Engineer: The target is L-threonylcarbamoyladenylate synthase from Cyanophyceae: MQTKTAKRSSNLIPEIARYLAAGEVVVLPTDTVYALVADAFNPDAVAKLKQLKQITHLQPMTVLTHQEKAAQIVEVSRSAAQMMSHFPYPVTMIMPAKATLPESITNGFKNVFVVCPDRFMYDLIAYVPNPMVCAAAAVSSDVKVKTFDMAMQFFDGKVPLIVDGGKSSYGRSGTLVDFSLDVPTIMTFGPVSLDDLRPLVPGIVIASHLMK

The starting minibinder is: SEEERRRRWEHHILYVIHVGEGTLEFSYDPELKREIRRRLREHAEHMERNRGRLDPAFAERARRSFEETLEGFSP

Analyst: All structures and binding changes here are computed predictions, unconfirmed by measurement.

Engineer: What does Thr69 to Glu do in the binder's third helix?

Analyst: The mutant ranks far worse than the start. Thr69 only grazes target His57, and with Glu there is no reliable model of the complex. So slight a contact does not explain the drop.

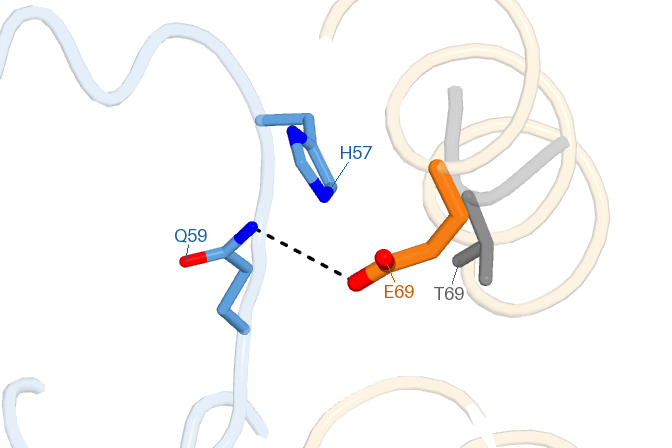
Thr69 to Glu, with the old side chain gray, the new one orange, and target His57 and Gln59 blue. Here and below, any dashes link polar atoms that lie close in one sampled model; the description keeps to bonds found in a majority of the models.

Engineer: And Arg39 to Tyr, in the second helix?

Analyst: Computed binding goes down sharply from the start. Arg39 rests against target His209, whereas the Tyr mutant cannot be placed with confidence. A rigid ring may fit poorly where a flexible, charged chain lay.

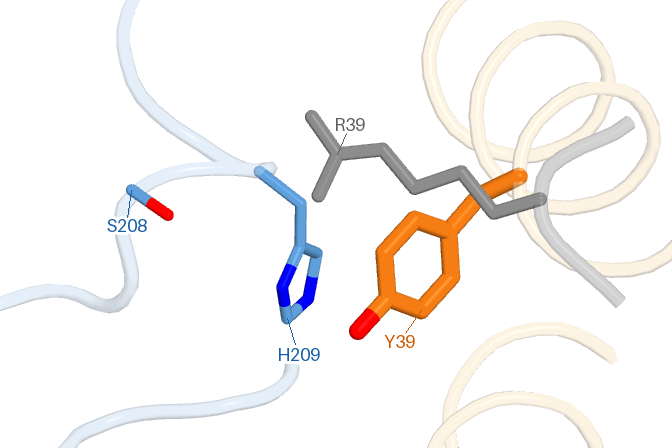
Arg39 to Tyr, with target Ser208 and His209.

Engineer: What about Arg39 to Met?

Analyst: It also ranks worse than the start, though by less, and its placement is uncertain. Met is flexible but uncharged, so the two mutants together suggest that Arg's polar, positive tip matters near target His209.

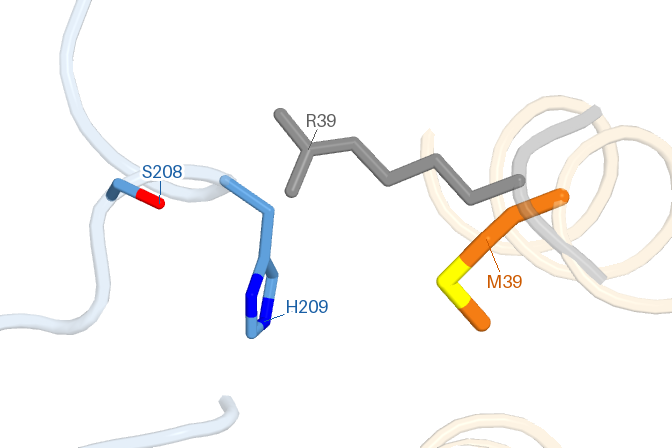
Arg39 to Met, with target Ser208 and His209.

Engineer: How does Arg61 to Trp fare in the third helix?

Analyst: It is a far poorer predicted binder than the start. Arg61 has no consistent target partner in that design, and the mutant has no dependable bound arrangement, so the contacts leave this unexplained.

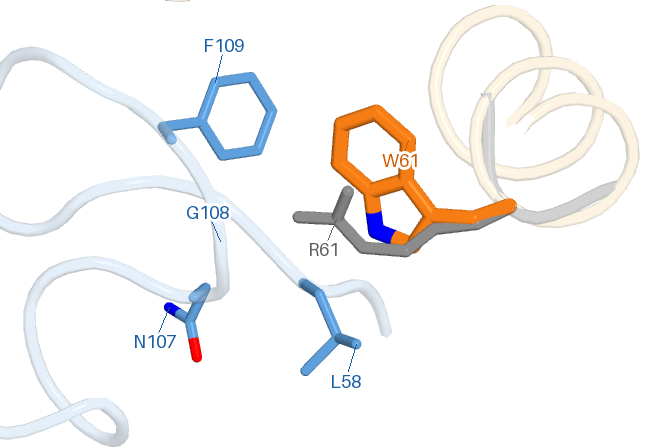
Arg61 to Trp, overlaid on the earlier design's pose, with target Leu58, Asn107 and Phe109.

Engineer: And Ser27 to Lys, in the loop after the first helix?

Analyst: That is predicted to diminish binding greatly relative to the start. Ser27 sits against target Thr188 and hydrogen-bonds to it. Lys may be too long for that close pairing, though the mutant's structure is too uncertain to tell.

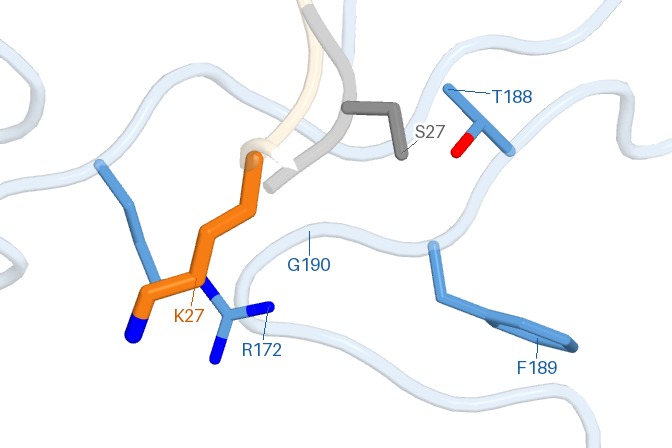
Ser27 to Lys, overlaid on the earlier design's pose, with target Arg172 and Thr188.

Engineer: What happens with Glu25 to Ala, in the first helix?

Analyst: It ranks far worse, so the start remains the current lead. Glu25 hydrogen-bonds to target Lys144 through its backbone, which Ala could also do, yet no convincing complex emerges. Perhaps the negative charge matters near the target's lysines.

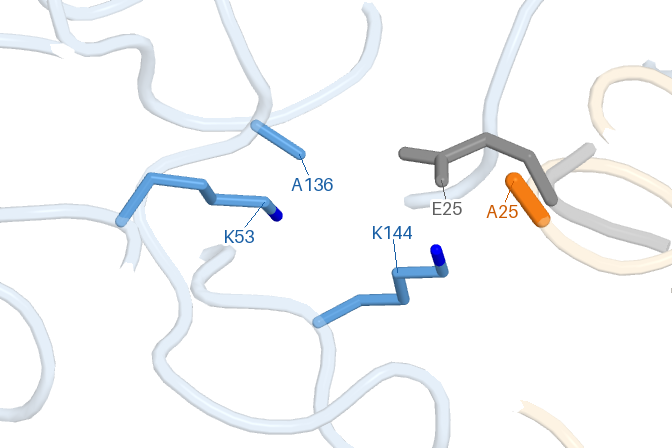
Glu25 to Ala, overlaid on the earlier design's pose, with target Lys53 and Lys144.

Engineer: What about Tyr28 to Glu, in the loop?

Analyst: Computed binding goes up, and this mutant becomes the current lead. Tyr28 lay against target Lys144 and Arg172, while Glu only brushes target Gly171 and Arg172. Binder His11 also loses its contact with target Lys110. Despite the reduced packing, an acid plausibly suits this positive patch better.

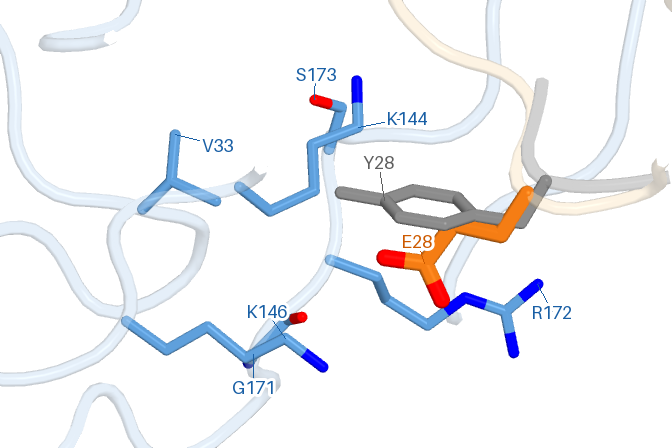
Tyr28 to Glu, with target Lys144, Gly171 and Arg172.

Engineer: On that background, how do Phe26 to His in the first helix and Arg61 to Ala in the third do?

Analyst: The mutant is predicted to bind much more weakly than the current lead. Phe26 nestles among target Thr92, Phe113, Ser173 and Leu176. His adds a hydrogen bond to Thr92 and contact with target Gly174, but loses Phe113. Binder position 61 touches target Leu58 as either Arg or Ala. Lost aromatic packing is a plausible cause, but the two effects cannot be separated.

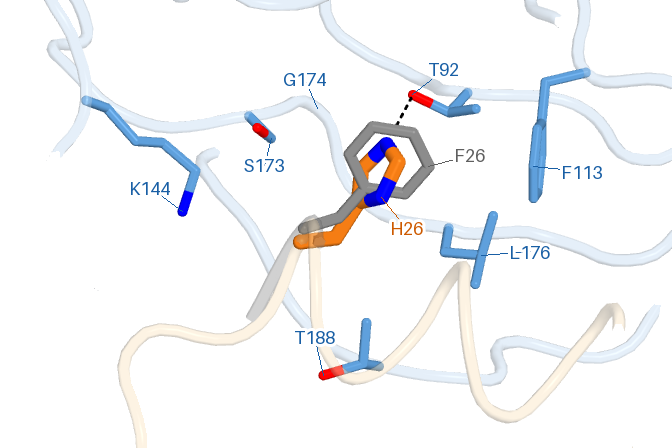
Phe26 to His, with target Thr92, Phe113, Ser173 and Leu176.

Engineer: And Tyr15 to Trp in the first helix, with Phe73 to Tyr in the third?

Analyst: This pair ranks worse than the current lead. Trp15 keeps the hydrogen bond to target Asp178 and the contact with target Leu181, but loses Tyr's packing against Asp178. Binder position 73 trades a faint touch on target Ser141 for one on Gln59, and binder His11 regains target Lys110. Either mutation could be responsible.

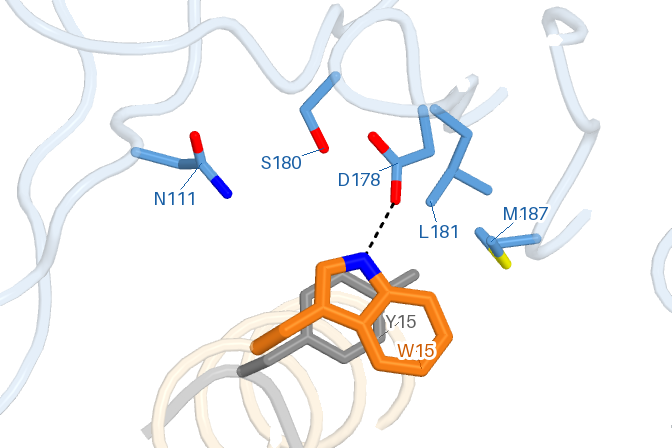
Tyr15 to Trp, with target Asp178 and Leu181.

Engineer: What about Ser65 to Trp with Glu68 to Thr, both in the third helix?

Analyst: The result is a poorer predicted binder than the current lead. Ser65 skims target Leu58 and Phe109, while Trp presses on both and hydrogen-bonds to the Leu58 backbone. Thr68 settles against target His57, where Glu only grazed that residue and Thr56. Binder Glu28 also gains contact with target Lys144. These added contacts do not account for the decline.

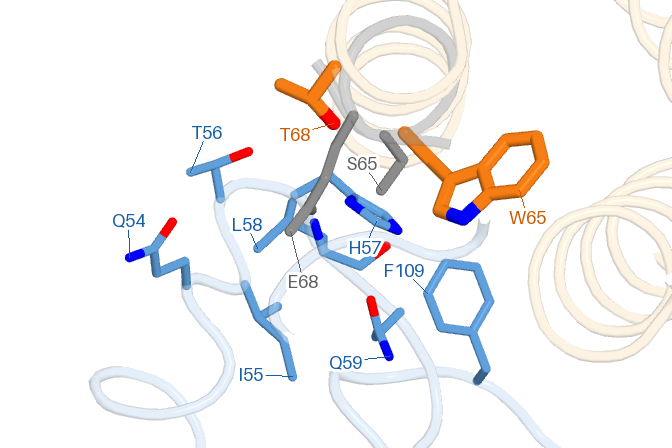
Ser65 to Trp and Glu68 to Thr, with target Thr56, His57, Leu58 and Phe109.

Engineer: How does Thr23 to Ile fare in the first helix?

Analyst: It is predicted to boost binding greatly, and it joins Glu28 in the current lead. Thr23 lightly touches target Leu176, Met187 and Thr188, whereas Ile packs against Met187. A nonpolar side chain probably suits this largely greasy surface better than a hydroxyl. Binder Glu28 also now forms a salt bridge with target Arg172, which may contribute.

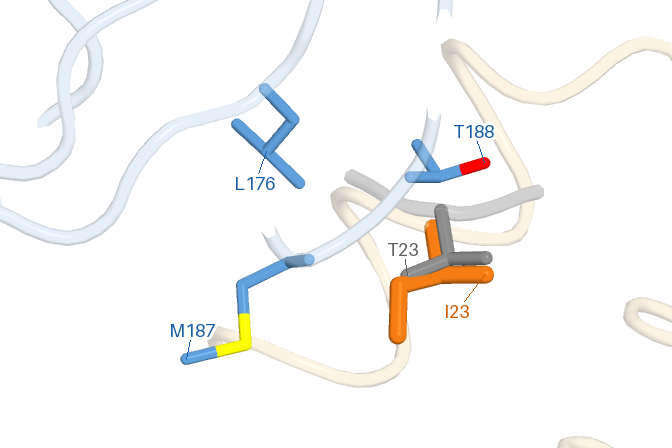
Thr23 to Ile, with target Leu176, Met187 and Thr188.

Engineer: And Phe26 to Asn, with Lys33 to Ser in the second helix?

Analyst: Computed binding goes down from the current lead. Asn26 touches target Ser173 and Thr188 and hydrogen-bonds to the backbone of Gly174, but gives up Thr92, Phe113 and Leu176. Ser33 loses Lys's salt bridge to target Asp142. Binder Glu25 also loses its salt bridge to target Lys53, and binder Ser27 its hold on target Thr188. Neither mutation is isolated, though a polar residue again seems a poor substitute for Phe26.

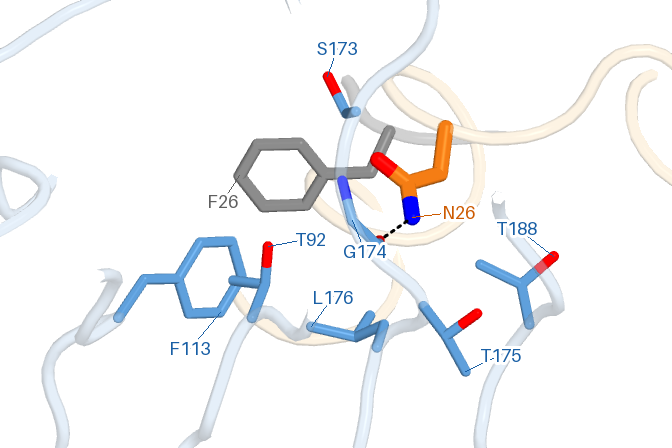
Phe26 to Asn, with target Phe113, Ser173, Gly174 and Thr188.

Engineer: What does Gly22 to Ile do in the first helix?

Analyst: It ranks far worse than the current lead. Gly22 just reaches target Phe113 and Leu176, and the mutant has no trustworthy placement. The helix probably lies too close to the target here to fit a branched side chain.

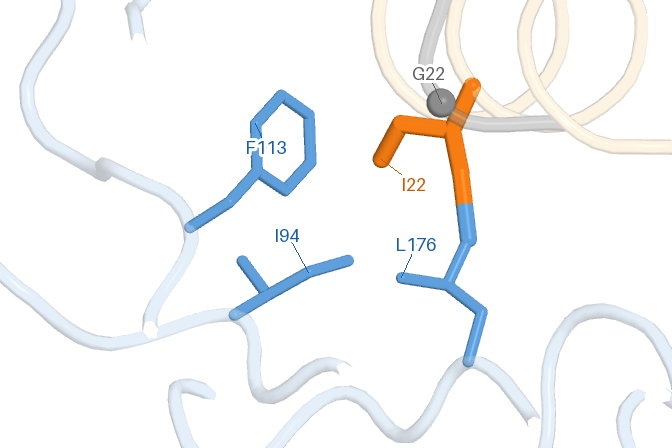
Gly22 to Ile, with target Ile94, Phe113 and Leu176.

Engineer: What about Glu28 to Arg, in the loop?

Analyst: This mutant is predicted to bind far more weakly than the current lead. It removes the acid that pairs with target Arg172, and no reliable complex is modelled. Repulsion between the arginines would fit the order at this position: negative Glu first, then neutral Tyr, with positive Arg apparently disfavored.

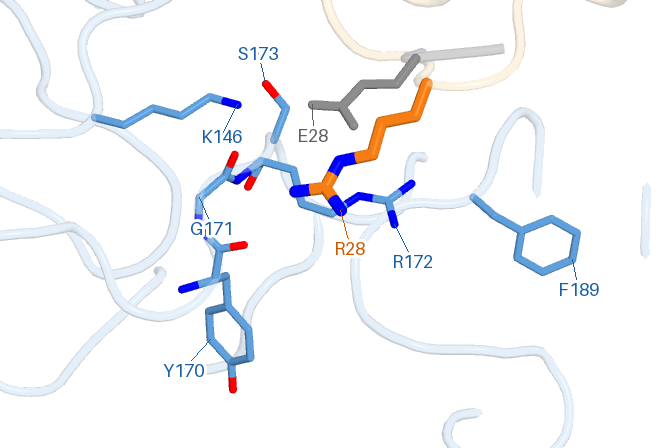
Glu28 to Arg, overlaid on the earlier design's pose, with target Lys146 and Arg172.

Engineer: And Glu21 to Tyr in the first helix, with Gly72 to Arg in the third?

Analyst: The mutant is a better predicted binder than the current lead, and both mutations are kept. Tyr21 retains Glu's contact with target Gln59 and adds Pro60, a good partner for an aromatic ring. Gly72 only grazed target Ser141. Arg72 hydrogen-bonds to it through its own backbone and also bonds to the backbone of target Gln54, though it brings a like charge near target Lys53.

Elsewhere, binder Leu14 and Leu32 gain contacts with target Lys110 and His209 respectively, and binder Arg61 bonds to the backbone of target His57. Binder Glu25 loses its salt bridge to target Lys53. The credit belongs to the pair of mutations.

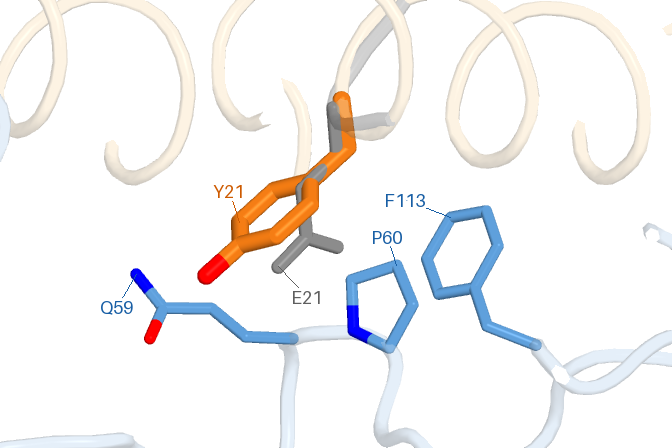
Glu21 to Tyr, with target Gln59, Pro60 and Phe113.

Engineer: Which design ranks best overall?

Analyst: The one combining Glu21 to Tyr, Thr23 to Ile, Tyr28 to Glu and Gly72 to Arg. It ranks far better than the start, with a confidently predicted interface: SEEERRRRWEHHILYVIHVGYGILEFSEDPELKREIRRRLREHAEHMERNRGRLDPAFAERARRSFEETLERFSP

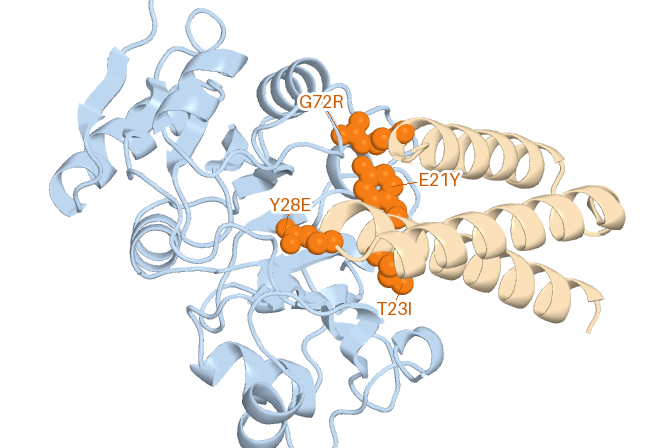
The final complex, with the target pale blue, the binder pale orange and side chains that differ from the start as orange spheres.

Engineer: What does this target want from a binder?

Analyst: The predictions favor a first helix that supplies nonpolar and aromatic packing. Binder Leu14, Ile17 and His18 gather around target Phe109, and binder Val19 and Ile23 cover target Met187. Binder Phe26 meets target Phe113 and Leu176, while binder Tyr15 hydrogen-bonds to target Asp178.

They also favor a tiny residue at binder position 22, Glu at 25, a small hydroxyl at 27 for target Thr188, and an acid at 28 for target Arg172. Tyr21 and Arg72 are favored together, and Arg is best retained at 39 and 61.

They disfavor bulk at 22, long positive side chains at 27 or 28, Glu at 69 and, judging only from paired mutations, polar replacements for Phe26. Extra contacts alone, as with Trp65 and Thr68, do not ensure tighter predicted binding.